The target is a bacterial protein containing a muconolactone isomerase domain.

Target sequence: MARRWHRAEEAAIKFLVLWQLEQSLLSTPMAEAIGRMPGYGAGLEAAGKVIARYHVVGAHGGAWIYDVETHEEFEMLLARAPVFNFARYTVHPLADMDLGATLAAGSTTEGGTTDVGN

Its site centres on a helical stretch from Gln23 to Pro38, including a short loop at Leu26 and Ser27. Nearby lie Trp19, Leu21 and His55 on strands, and His60 on another loop.

The binder is a 78-residue minibinder that meets this site with its first two helices and the loop between them.

Starting sequence: SEKEEILKVILRLIDTMDDFSYIIQILRMAVEKLPFSEDEVLEVKDRIIDAMRERGDSDEAIDEVEEIFARILEKVRR

Predicted starting complex, target first:
């Protein structure tokens, strides 16, 4: 059986994260933490856990889209962000616009190719 | 001083990283809160542009950095 990894494989959940550096906390440790953000982001992109990263125009921060398997994974990835203690975080859960395709995939079952084994 | 320590971090990051956008963000925040001089800001700019030229960045990319720093310098000159 071929594994069909369509987006309907499901467990992927997406979050838009807006983070804004807290300017009043500016310090040497904060500057060093900001310097580590590119490597943190690149590692998450390579692992498929962040699918887009943007700077927010006119602000000191970013708009990142996370694509993770669970809320627990998401919380852990956020807590590991180098600037987590120096920034305000706002989280927006995202859903697919194409709800019909999502519902069809979620209700298909038996005849399907389920190899979800591994 | 904290300004001097943050300036050291900025200059080190220019020498060790390819992504200057975060470095510029540190400087933008720093000039709002700490007494950076025009000469210190120009030193950061010149080091970034030198690094960009050394790696072959386009004139258009360099012009964008010049424009960003022009706005930073306007804030410092007050």
């Amino acid at each position: 059986m071929a594994r069909r990894w369509h987006r309907a494989e499901e467990a992927a959940i997406k979050f838009l994260v807006l983070w804004q550096l807290e300017q009043s906390l500016l310090s040497t440790p904060m500057a060093e933490a900001i310097g580590r953000m590119p490597g943190y982001g690149a590692g998450l992109e390579a692992a498929g856990k962040v699918i887009a990263r943007y700077h927010v125009v006119g602000a000191h921060g970013g708009a990142w889209i996370y694509d993770v398997e669970t809320h627990e994974e998401f919380e852990m990835l956020l807590a590991r962000a180098p600037v987590f203690n120096f920034a305000r975080y706002t989280v927006h859960p995202l859903a697919d616009m194409d709800l019909g395709a999502t519902l069809a995939a979620g209700s298909t079952t038996e005849g399907g190719t389920t190899d979800v084994g591994n | 001083s904290e300004k001097e320590e943050i300036l050291k971090v900025i200059l080190r990051l220019i020498d060790t990283m390819d992504d200057f956008s975060y470095i510029i963000q540190i400087l933008r925040m720093a000039v709002e809160k700490l007494p950076f001089s025009e000469d210190e800001v120009l030193e950061v700019k010149d080091r970034i542009i030198d690094a960009m030229r050394e790696r072959g960045d386009s004139d258009e990319a360099i012009d964008e950095v010049e424009e960003i720093f022009a706005r930073i310098l306007e804030k410092v000159r007050r």

Every structure and binding outcome here comes from computational prediction, not measurement. Each candidate is compared with the current lead, initially the starting design, and all mutations are in the binder.

What happens with glutamate in place of Val9 in the first helix and phenylalanine in place of Met17 in the loop?

Result: Binding is predicted to weaken sharply, with no reliable pose. Val9 originally rests against the target's Ala31 and Glu32, and Met17 against its Pro38. A negative charge beside Glu32 may be repelled, though either mutation could be responsible.

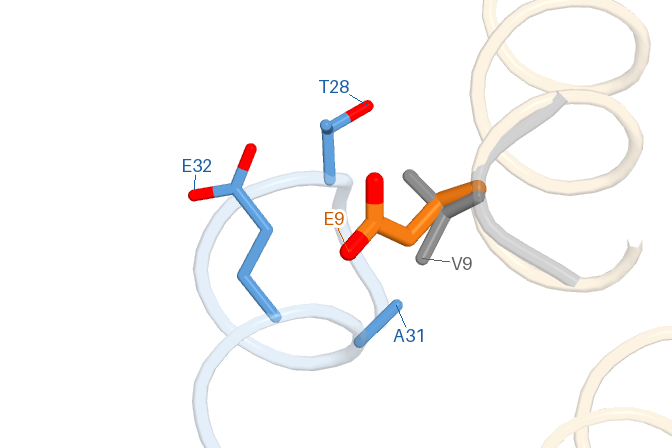
Glutamate in place of Val9 near target Thr28, Ala31 and Glu32, with the old side chain gray, the new one orange and target residues blue. Throughout, dashed lines are the polar contacts of just the one model drawn; a bond that most other predictions lack is treated as absent in the text.

How does the first helix fare with glutamine in place of Glu5 and arginine in place of Ile6?

Result: The modelled interaction gets much weaker, and the binder's placement becomes uncertain. Glu5 only grazes the target's Thr28, whereas Ile6 nestles against its Leu26 and Ser27. A long, charged arginine probably suits that spot poorly.

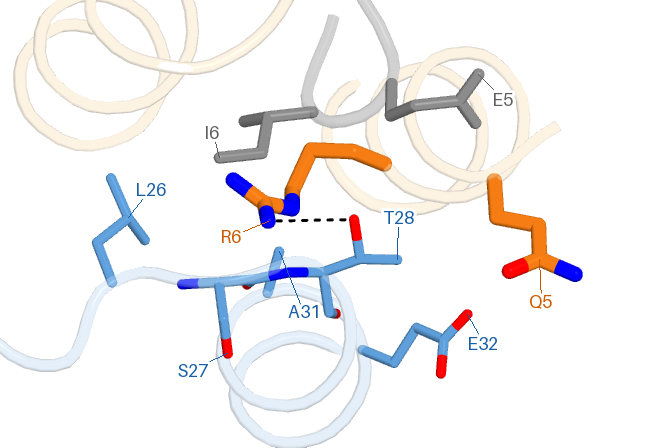
Arginine in place of Ile6 and glutamine in place of Glu5, with target Leu26, Ser27, Thr28, Ala31 and Glu32.

What about aspartate in place of Glu2, in the same helix, and asparagine in place of Ile6?

Result: The pair is predicted to be very harmful, leaving no dependable pose. Glu2 lies against the target's Ser27 and hydrogen-bonds to its Thr28 backbone. The shorter aspartate may not reach, while asparagine makes position 6 polar.

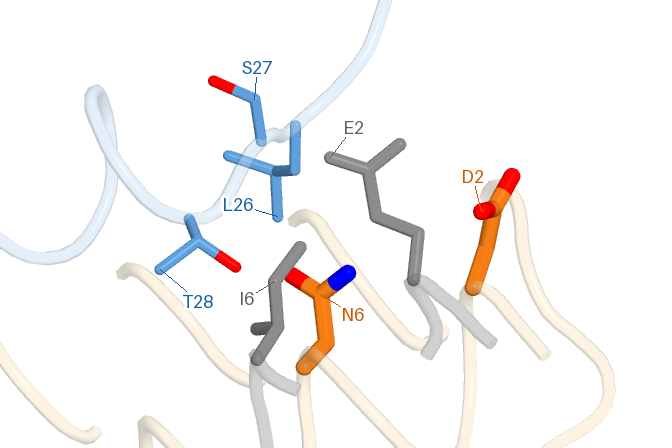
Asparagine in place of Ile6 and aspartate in place of Glu2, with target Leu26, Ser27 and Thr28.

What follows from asparagine in place of Val9 and, in the second helix, glutamate in place of Ala30?

Result: This candidate is predicted to bind far more weakly and has no clear placement. Asparagine puts a polar group by the target's Ala31, and glutamate adds bulk and charge where Ala30 brushes its Leu26. Both plausibly disturb nonpolar packing.

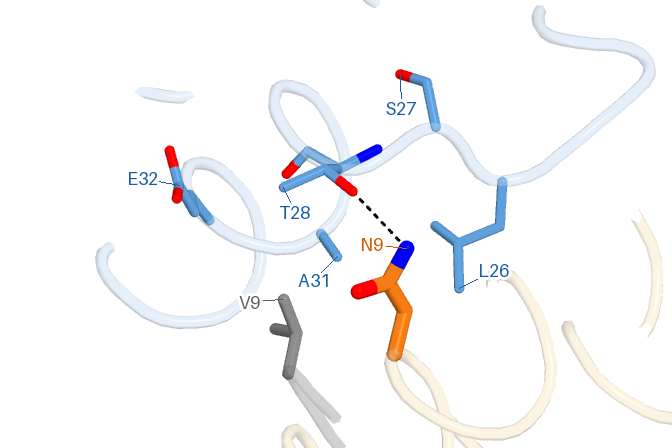
Asparagine in place of Val9, with target Leu26, Ser27, Thr28, Ala31 and Glu32.

What does glutamine in place of Ile6 do alone?

Result: It is predicted to weaken binding greatly, and no trustworthy pose emerges. This mutation isolates the position, suggesting that isoleucine's hydrophobic fit against the target's Leu26 and Ser27 helps seat the binder.

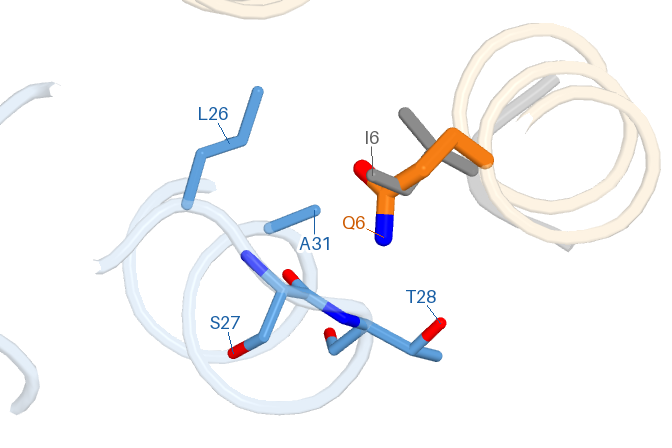
Glutamine in place of Ile6, laid onto the earlier design's pose, with target Leu26, Ser27, Thr28 and Ala31.

How about alanine in place of Glu2 and phenylalanine in place of Ile6?

Result: Predicted binding is much weaker, without a settled pose. Alanine cannot make the side-chain hydrogen bond to the target's Thr28. Phenylalanine is hydrophobic, but its ring may fit badly beside the target's Leu26.

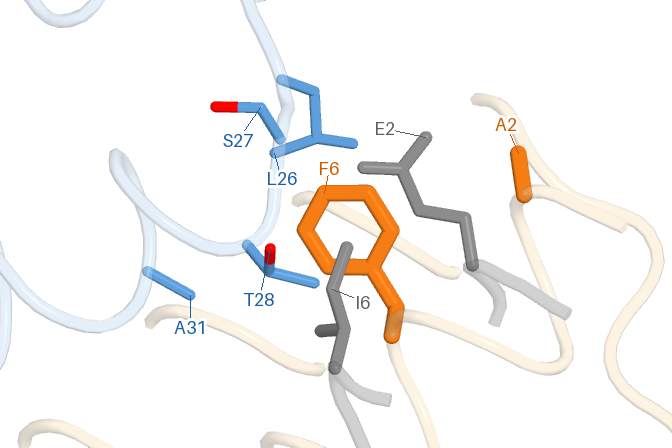
Phenylalanine in place of Ile6 and alanine in place of Glu2, with target Leu26, Ser27, Thr28 and Ala31.

What comes of valine in place of Ile6 and isoleucine in place of Met29 in the second helix?

Result: The modelled interaction gets far weaker, and the pose is unreliable. Met29 reaches among the target's Leu21, Gln23, Leu26, Met30 and His60. Branched isoleucine may be unable to follow that flexible chain, and valine shortens position 6.

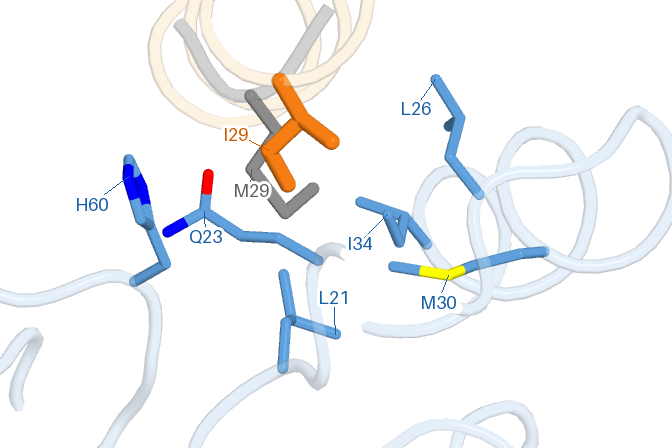
Isoleucine in place of Met29, with target Leu21, Gln23, Leu26, Met30, Ile34 and His60.

What is the effect of phenylalanine in place of Met17 and glutamate in place of Tyr22 in the second helix?

Result: Together they are predicted to weaken binding. Phe17 loses the target's Pro38 and only skims Gly35. Tyr22 covers the target's Trp19, Ile34, Met37, Pro38 and His55, while Glu22 keeps just Pro38 and His55. Its new hydrogen bond to His55 apparently cannot offset the lost nonpolar contact.

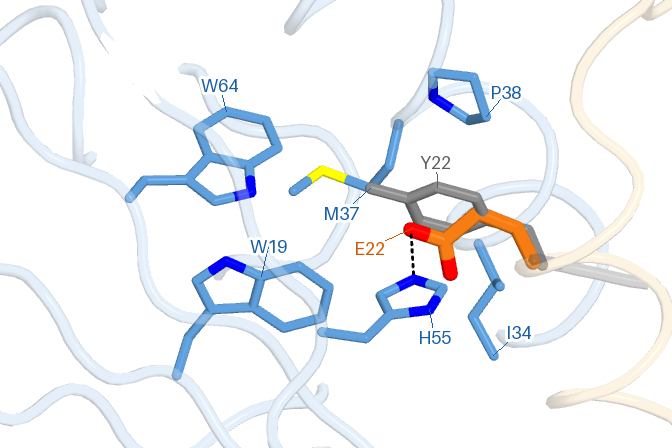
Glutamate in place of Tyr22, with target Trp19, Ile34, Met37, Pro38, His55 and Trp64.

And glutamine in place of Glu5 by itself?

Result: It is predicted to be harmless but no improvement, so the current lead stays. Gln5 sits more closely against the target's Thr28. Elsewhere, the target's His60 gains contact with binder Arg28 and loses its hydrogen bond to binder Gln25. This points to Arg6 as the problem in the earlier pairing.

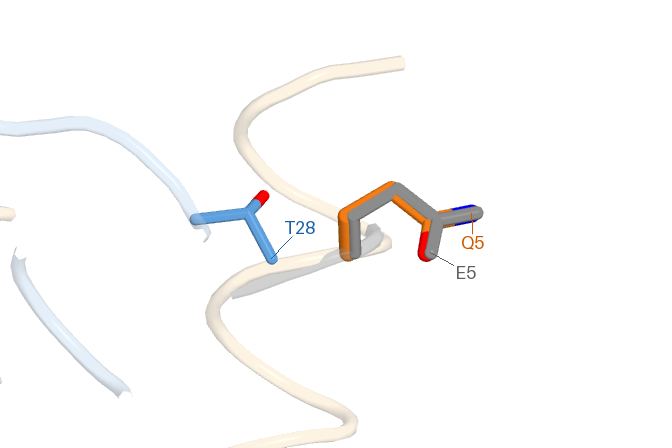
Glutamine in place of Glu5, with target Thr28.

What happens with valine in place of Ile6 and leucine in place of Ile26 in the second helix?

Result: The candidate is predicted to bind more weakly. Binder Leu26 keeps isoleucine's contacts with the target's Ala31 and Ile34, and binder Gln25 shifts its hydrogen bond from His60 to His55. Val6 loses the target's Leu26 and only grazes Ser27, Thr28 and Ala31, making it the likelier cause.

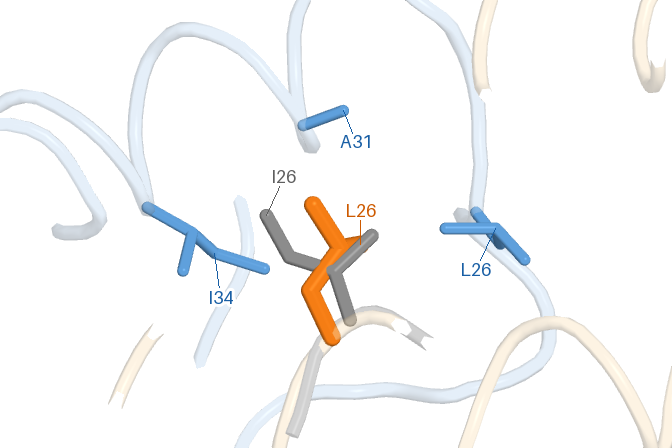
Leucine in place of the binder's Ile26, with target Leu26, Ala31 and Ile34.

How does the second helix respond to valine in place of Tyr22 and serine in place of Gln25?

Result: The modelled interaction gets stronger, and this becomes the current lead. Of tyrosine's target partners, Val22 keeps Ile34. Ser25 still hydrogen-bonds to the target's His60 but gives up the bond to its Ala59 backbone, while binder Arg28 settles against His60. These mostly reduced contacts do not explain the gain.

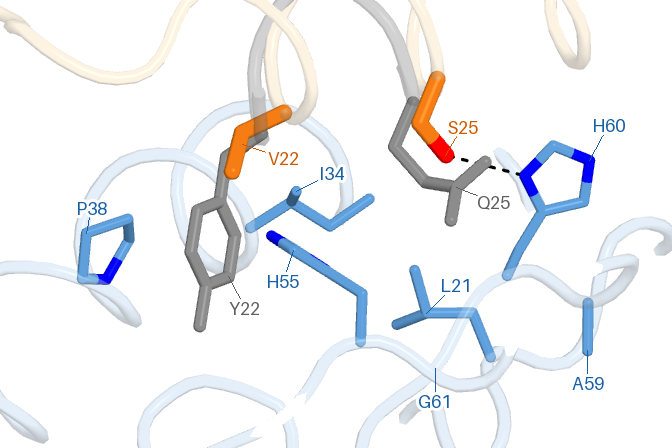
Valine in place of Tyr22 and serine in place of Gln25, with target Leu21, Ile34, Pro38, His55, Ala59, His60 and Gly61.

What about glutamine in place of Asp18 in the loop and glutamate in place of Arg28 in the second helix?

Result: The pair is predicted to be helpful and is carried forward. Neither residue at position 18 contacts the target consistently, and Glu28 lies against the target's His60 as arginine did. An acid may suit histidine better, but the contacts reveal no cause.

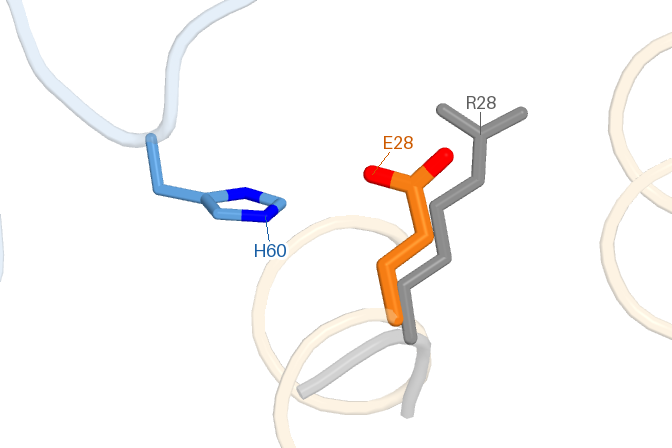
Glutamate in place of Arg28, with target His60.

How do valine in place of Ile6 and methionine in place of Leu13 affect the first helix?

Result: They are predicted to weaken binding substantially. Met13 covers the target's Gly35 as leucine did, but Val6 trades the target's Leu26 and Ser27 for Thr28. Valine seems too short, although it is never tested alone.

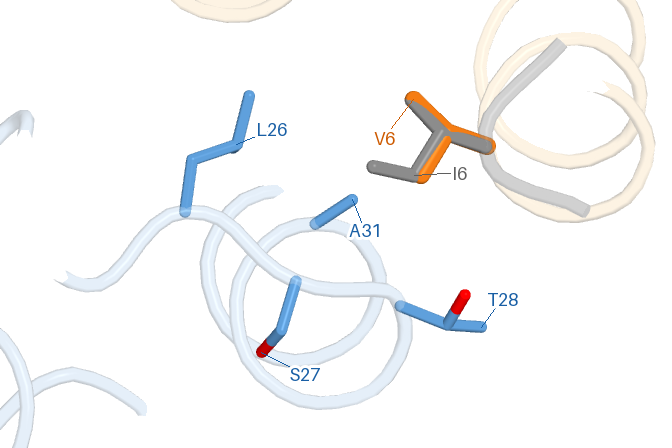
Valine in place of Ile6, with target Leu26, Ser27, Thr28 and Ala31.

What follows from methionine in place of Ile26 and glutamine in place of Met29?

Result: Binding is predicted to be much weaker, with no credible pose. Glutamine brings a polar amide toward the target's Leu21 and Met30, and methionine changes the shape facing its Ala31 and Ile34. Either could disrupt this hydrophobic patch.

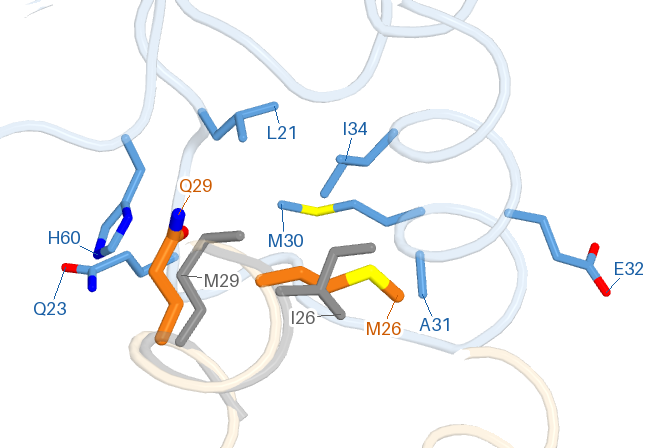
Glutamine in place of Met29 and methionine in place of Ile26, laid onto the earlier design's pose, with target Leu21, Gln23, Met30, Ala31, Glu32, Ile34 and His60.

What happens in the second helix with glutamate in place of Ser21 and tyrosine in place of Val22?

Result: This candidate is predicted to bind more tightly and becomes the current lead. Ser21 has by now no lasting target contact, whereas Glu21 reaches His55. Valine touches the target's Ile34 and Pro38, and tyrosine adds Trp19, Met37 and His55. Binder Asp19 also meets His55. The broader coverage probably helps, though neither mutation can be credited separately.

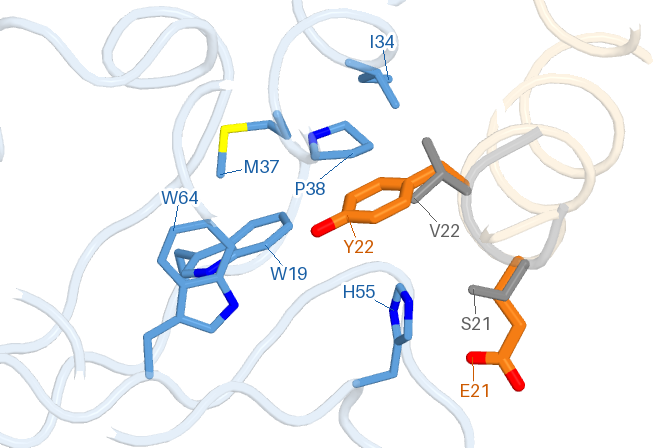
Tyrosine in place of Val22 and glutamate in place of Ser21, with target Trp19, Ile34, Met37, Pro38, His55 and Trp64.

What does isoleucine in place of Met17 do in the loop?

Result: It is predicted to strengthen binding and is kept. Methionine touches the target's Gly35 and Pro38, and isoleucine only Pro38. Extra contact cannot explain the gain, but a compact, less flexible side chain may sit better against the proline ring.

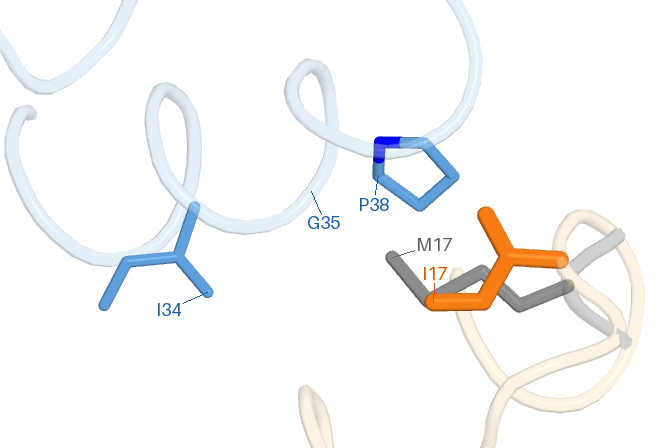
Isoleucine in place of Met17, with target Ile34, Gly35 and Pro38.

This last candidate is the best overall, predicted to bind far more tightly than the start, with a confidently modelled interface. It carries the mutations to Ile17, Gln18, Glu21, Ser25 and Glu28, with Tyr22 restored.

Final sequence: SEKEEILKVILRLIDTIQDFEYIISILEMAVEKLPFSEDEVLEVKDRIIDAMRERGDSDEAIDEVEEIFARILEKVRR

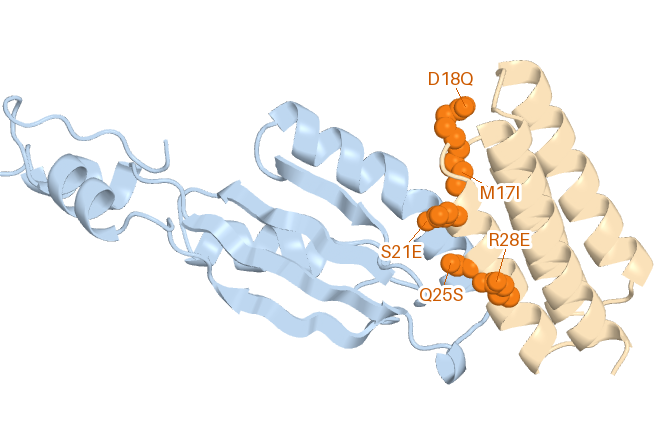
The final complex, with the target pale blue, the binder pale orange and side chains that differ from the start as orange spheres.

Against this target, the predictions favor a hydrophobic centre with polar edges. Binder position 6 has the clearest preference, for isoleucine against the target's Leu26 and Ser27, since every candidate with a polar, charged, aromatic or shorter replacement fares worse. Position 17 favors isoleucine over methionine at the target's Pro38.

Evidence from paired mutations supports keeping binder Val9 and Ile26 by the target's Ala31, Met29 among its Leu21 and Met30, and Glu2 at its Thr28 backbone. It also favors tyrosine at position 22, across the target's Trp19, Ile34 and Met37, although valine is tolerated.

At the edges, the favored design sets Asp19 and Glu21 by the target's His55, and Ser25 and Glu28 by its His60, while position 5 accepts glutamate or glutamine. The predictions argue against polar or charged side chains at binder positions 6, 9 and 29, and against assuming that one hydrophobic shape can stand in for another.